# Designing a minibinder for a bacterial acyl-CoA thioesterase

The target is an acyl-CoA thioesterase from Planctomycetota, a type of enzyme that hydrolyzes acyl-CoA thioesters. Its binding site consists mostly of strands and loops, with lysines and arginines around a patch of small hydrophobic residues and a histidine.

Target sequence: MSAVHEMEIRVRYQETDGQRRVHHANFLTYFETGRTEMLRAHGHTYRQFENDGLFMVVSEAHVSYRAAAEYDDLLLLRTRVEKIGAAHIKHAYEVIRGTHILVTGSTTVVCVDAEGRVRRLPDWMLEHHPSSAAAPPDPSAAAGGSAIVDREGLP

Starting binder, 68 residues: RDPGFTPEQMVEISLEASARRGITEYEEYEFDEEGNMAVFYDYERGYATIVEFEGPDDIELILTPARR

The binder meets this site with four strands and their loops. Every structure and effect described here is computed, and none has experimental confirmation.

## Outlying positions and the turn after strand 1

Bearing R45→K + L63→M, the binder is predicted to bind about as strongly as the starting design. Loop position 45 has no steady target contact with either side chain, and position 63 on strand 4 only grazes target S59 both before and after. The starting design stays.

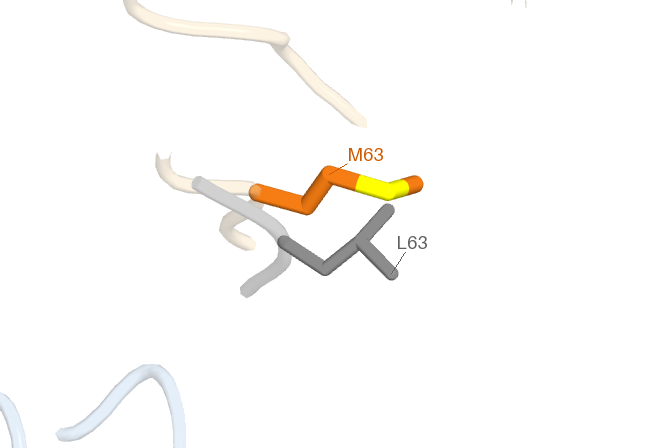
L63→M, with no target residue near enough to draw; close-ups show old side chains in gray, new ones in orange and target residues in blue. The close-ups each come from a single predicted structure, whose polar contacts are dashed; some don't hold up in repeat predictions, and the text doesn't count them.

The A19→D + R45→W mutant is predicted to engage the target less strongly than the starting design and is dropped. Neither position, in helix 1 and a loop respectively, holds a target contact in either form. The pose shifts and binder M37 loses its packing against target V118, but the contacts don't reveal why.

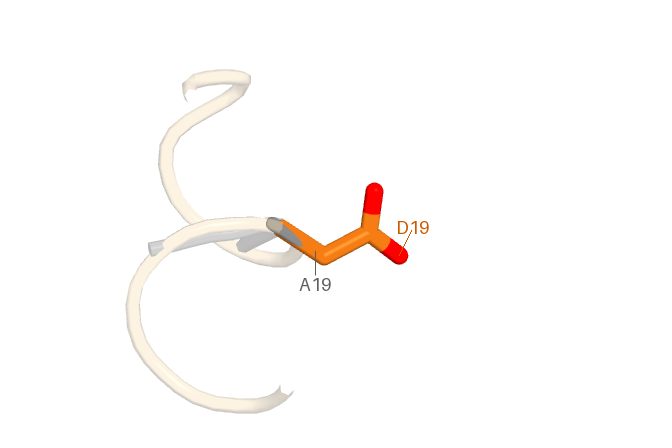
A19→D, with the old binder laid onto the new pose and no target residue in range.

In terms of predicted binding, G35→V is an improvement over the starting design. Glycine in the turn between strands 1 and 2 makes no steady contact, whereas valine rests against target A86 and R120. As the pose adjusts, binder N36 loses its hydrogen bond to target R120, and binder D58 replaces E54 in a salt bridge to target K83. The added nonpolar contact probably accounts for the gain, and V35 is carried forward.

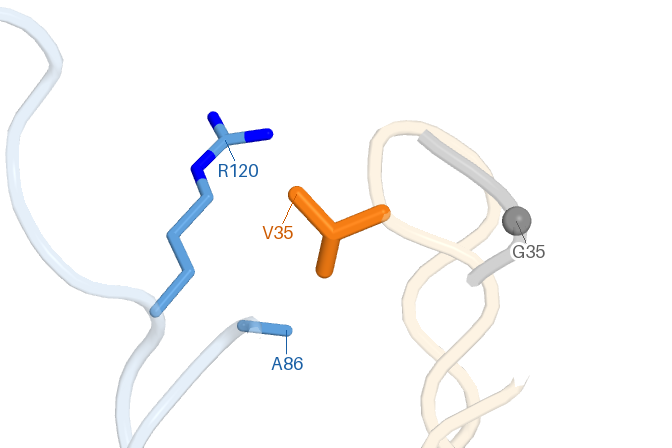
G35→V beside target A86 and R120, with the old binder laid onto the new pose.

## The target's arginine loop and the scaffold behind the interface

The E34→D + Y41→K form is modelled to grip far less tightly than the best design so far and is discarded. In the binder's turn, the shorter D34 keeps the salt bridge to target R120 but loses the packing. On strand 2, Y41 lies against target R117 and hydrogen-bonds to the backbone of target V118, while K41 merely brushes the arginine. Binder E30 and Y43 also lose contacts with this loop. A lysine among arginines is a plausible problem, though the pair doesn't isolate it.

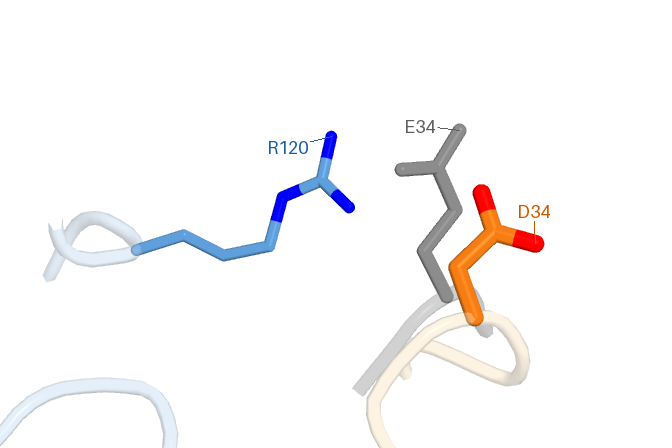
E34→D beside target R120.

If F5→L + F31→L is tested, it is expected to come out ahead of the best design so far. Neither loop position 5 nor strand 1 position 31 steadily touches the target, before or after, so the effect looks indirect. In the shifted pose, binder E52 gains packing against target H88, and binder E54 takes back the salt bridge to target K83 from D58. Both leucines are kept, and neither can be credited alone.

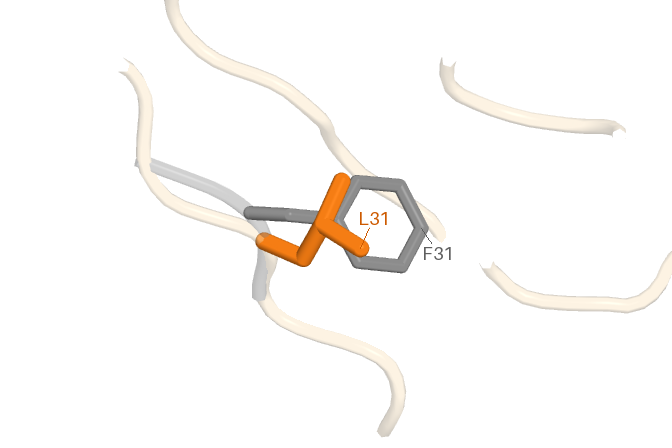
F31→L, with no target residue close enough to show.

## Around target H88 and V118

With I62→S, the binder is predicted to bind far less strongly than the best design so far. Isoleucine on strand 4 sits against target H88, while serine has no steady partner. Binder E52 and E60 also stop packing against that histidine, and E52 loses its hydrogen bond to the backbone of target A87. Hydrophobic bulk here seems to support the whole cluster, and I62 stays.

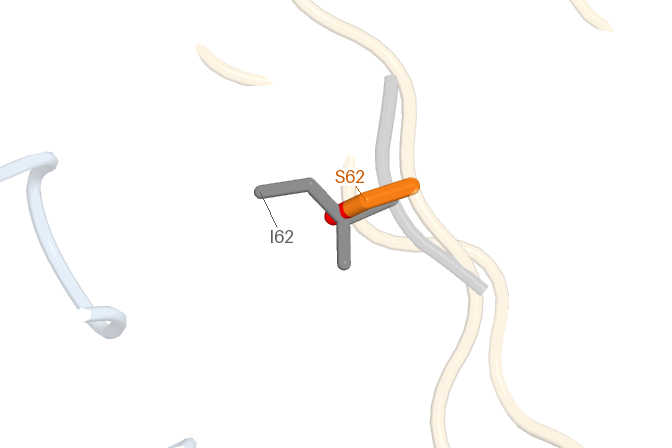
I62→S, with the old binder laid onto the new pose and no target residue in range.

The Y41→H + I62→V mutant is computed to engage the target far less strongly than the best design so far and is dropped. Both new residues keep their predecessors' contacts: H41 with target R117 and V118, and V62 with target H88. However, the pose shifts, binder M37 leaves target V118, and binder E52 and E60 lose their packing against target H88, although E60 gains a hydrogen bond to it. Smaller side chains may reach the same partners yet fit less well, with either substitution potentially responsible.

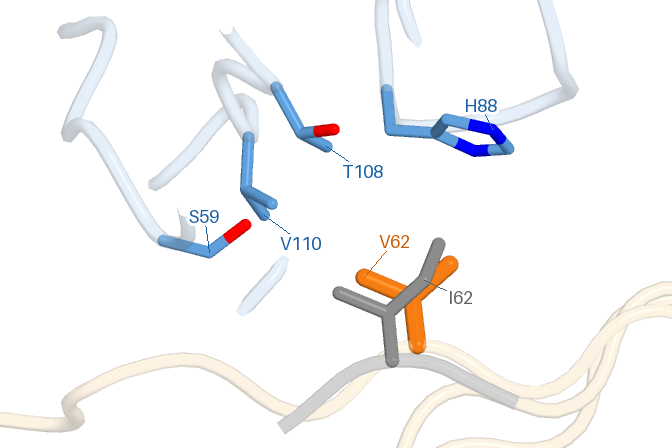
I62→V among target S59, H88, T108 and V110.

For predicted binding, Y41→Q is a large step backward from the best design so far. Glutamine hydrogen-bonds to the backbone of target G116, giving up tyrosine's bond to target V118 and its packing against target R117. This single substitution suggests that a flexible polar group cannot replace a ring that both covers the arginine and positions a hydrogen bond. Y41 stays.

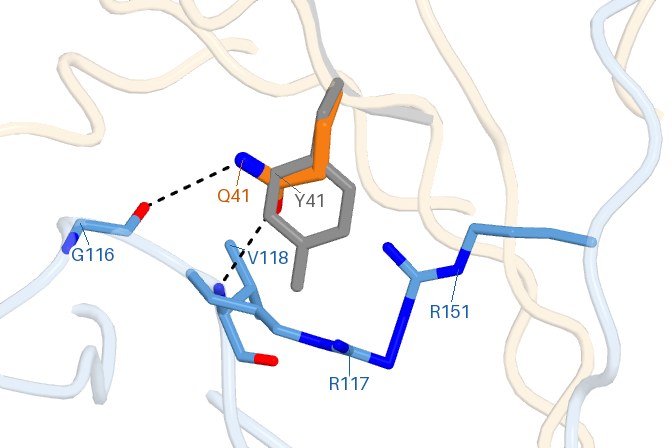
Y41→Q near target G116, R117 and V118, with the old binder laid onto the new pose.

## The binder's acidic side chains

The E52→A form is predicted to grip far less tightly than the best design so far and is set aside. From strand 3, E52 nestles against target G85, A86 and H88, hydrogen-bonding to that histidine and to the backbone of target A86 and A87. Alanine keeps none of this. A carboxylate suits the exposed backbone NH groups of a loop, which likely explains the size of the loss.

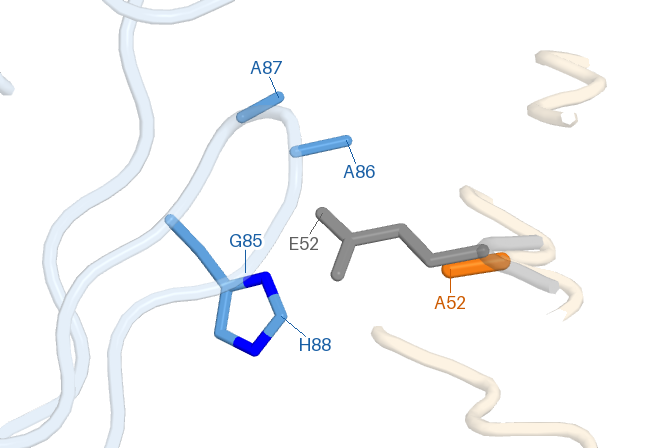
E52→A beside target G85, A86, A87 and H88.

If tested, E54→Q + E60→K is expected to finish far behind the best design so far. On strand 3, Q54 only skims target K83, where E54 forms a salt bridge. On strand 4, E60 bridges to target K83 and K90 and packs against target K83 and H88, whereas K60 brings a positive charge close to target K83. Trading attraction for repulsion probably drives the result, and both glutamates stay.

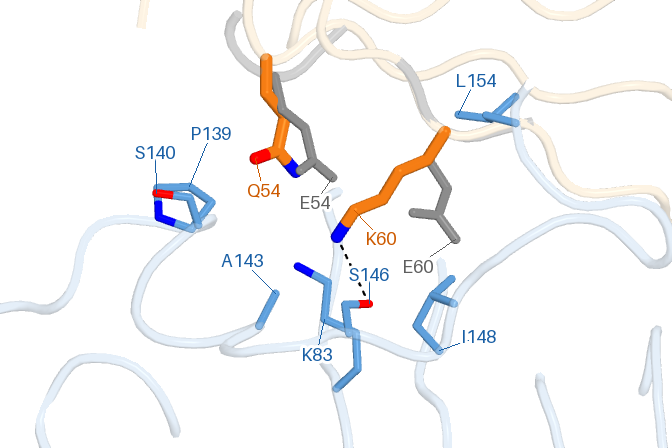
E54→Q + E60→K with target residues including K83, P139 and S140, the old binder laid onto the new pose.

Carrying E52→G, the binder is predicted to bind far less strongly than the best design so far. Like alanine, glycine loses every contact with target G85 through H88. A new hydrogen bond from binder E60 to target H88 apparently cannot compensate, so E52 is retained.

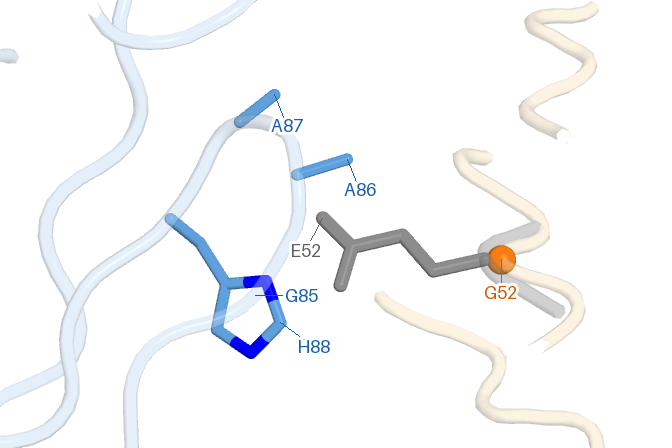
E52→G beside target G85, A86, A87 and H88.

The E30→L + L63→F mutant is modelled to engage the target far more weakly than the best design so far and is dropped. On strand 1, E30 lies along target R117 and forms salt bridges with target R117 and R119, while leucine scarcely reaches the former. Binder position 63 grazes target S59 either way. The lost charge pairing is the likelier cause, though the phenylalanine may contribute.

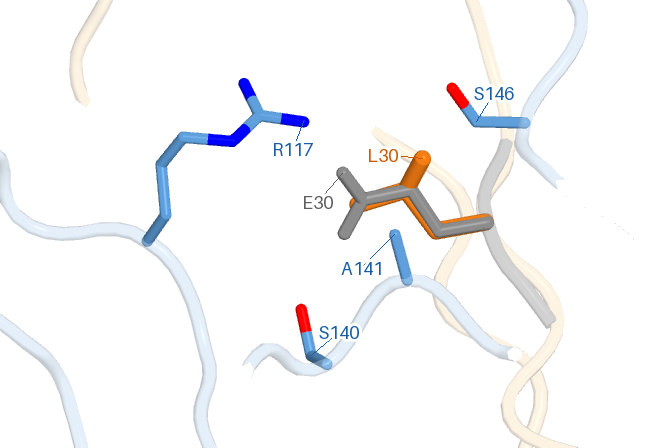
E30→L with target R117, S140, A141 and S146, the old binder laid onto the new pose.

## The hydrophobic patch and its surroundings

In predicted binding, V35→I + V39→I is a large step back from the best design so far. Position 35 still contacts target A86 and R120, and position 39 on strand 2 still contacts target V118. Their neighbors lose packing, though: binder E34 with target R120, and binder M37 with target A86 and V118. Extra bulk at one or both positions may crowd them out, and the valines stay.

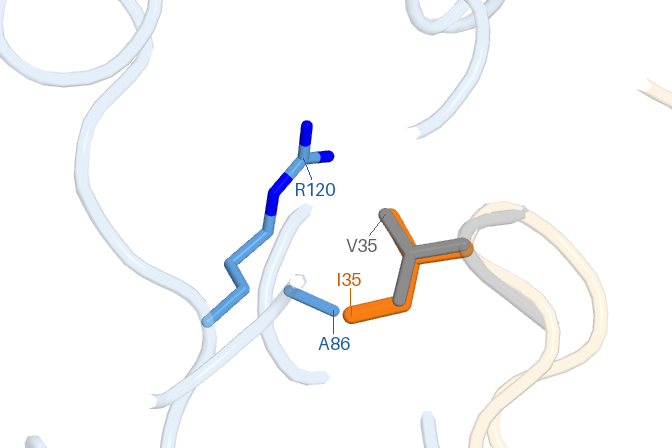
V35→I beside target A86 and R120, with the old binder laid onto the new pose.

The E30→H + R67→E form is predicted to grip less tightly than the best design so far and is not kept. H30 has no steady contact, forfeiting the salt bridges to target R117 and R119. Binder loop position 67 only brushes target E115 with either charge. This again points toward an acid at position 30, without isolating it.

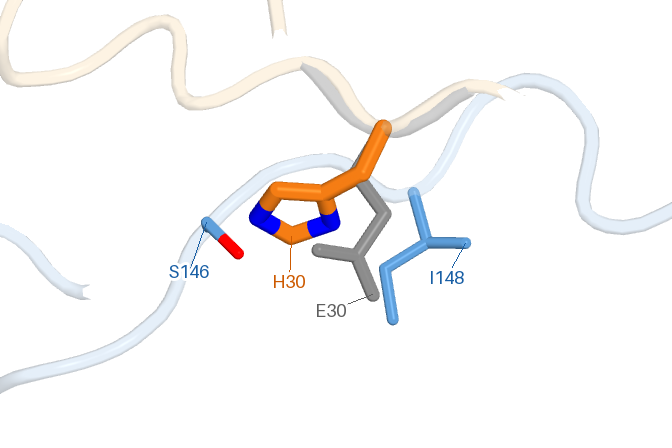
E30→H with target S146 and I148, the old binder laid onto the new pose.

If P3→L + I13→K is tested, it is expected to come out ahead of the best design so far, and both substitutions are carried forward. Loop position 3 and helix 1 position 13 have no steady target contact before or after, so the contacts leave this gain unexplained.

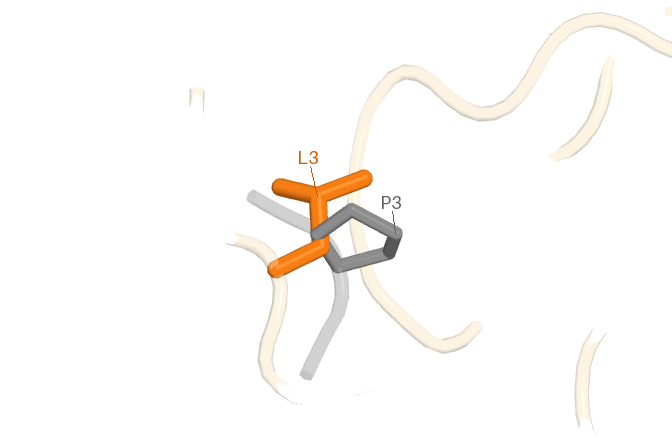
P3→L, with no target residue close enough to show.

Bearing E54→D + I62→Y, the binder is predicted to bind less strongly than the best design so far, and the pair is dropped. D54 keeps the salt bridge to target K83. Y62 keeps isoleucine's packing against target H88, adds a hydrogen bond to it and reaches target V110, which binder I50 no longer touches. The ring may displace its neighbor, or the shorter acid may pair less well.

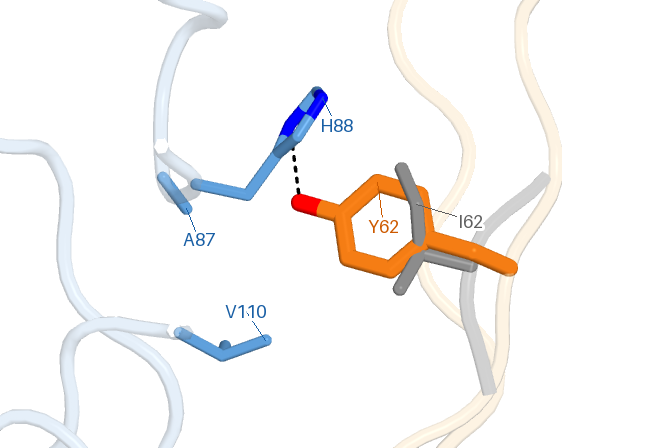
I62→Y beside target A87, H88 and V110, with the old binder laid onto the new pose.

## The whole interface

The best design overall carries P3→L + F5→L + I13→K + F31→L + G35→V. It is predicted to bind far better than the start, with a confidently modelled interface.

Final sequence: RDLGLTPEQMVEKSLEASARRGITEYEEYELDEEVNMAVFYDYERGYATIVEFEGPDDIELILTPARR

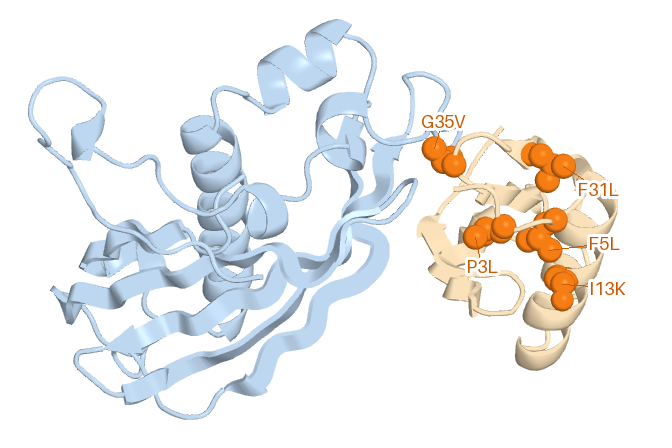
The final complex, with the target in pale blue, the binder in pale orange and side chains that differ from the start as orange spheres.

The predictions favor an acidic binder face around a closely fitted hydrophobic patch. Single substitutions give the clearest support to glutamate at 52 for the target's G85–H88 stretch, tyrosine at 41 for target R117 and V118, isoleucine at 62 for target H88, and valine at 35 for target A86 and R120. Paired substitutions also suggest keeping glutamates at 30, facing target R117 and R119, and at 54 and 60, facing target K83. Binder M37, V39, I50 and T64 fill out the packing.

The predictions disfavor trimming binder positions 41, 52 or 62 and, less certainly, placing lysine near the target's positive charges or enlarging the valines at 35 and 39 together. Positions away from the interface are worth exploring, but they can move predicted binding in either direction.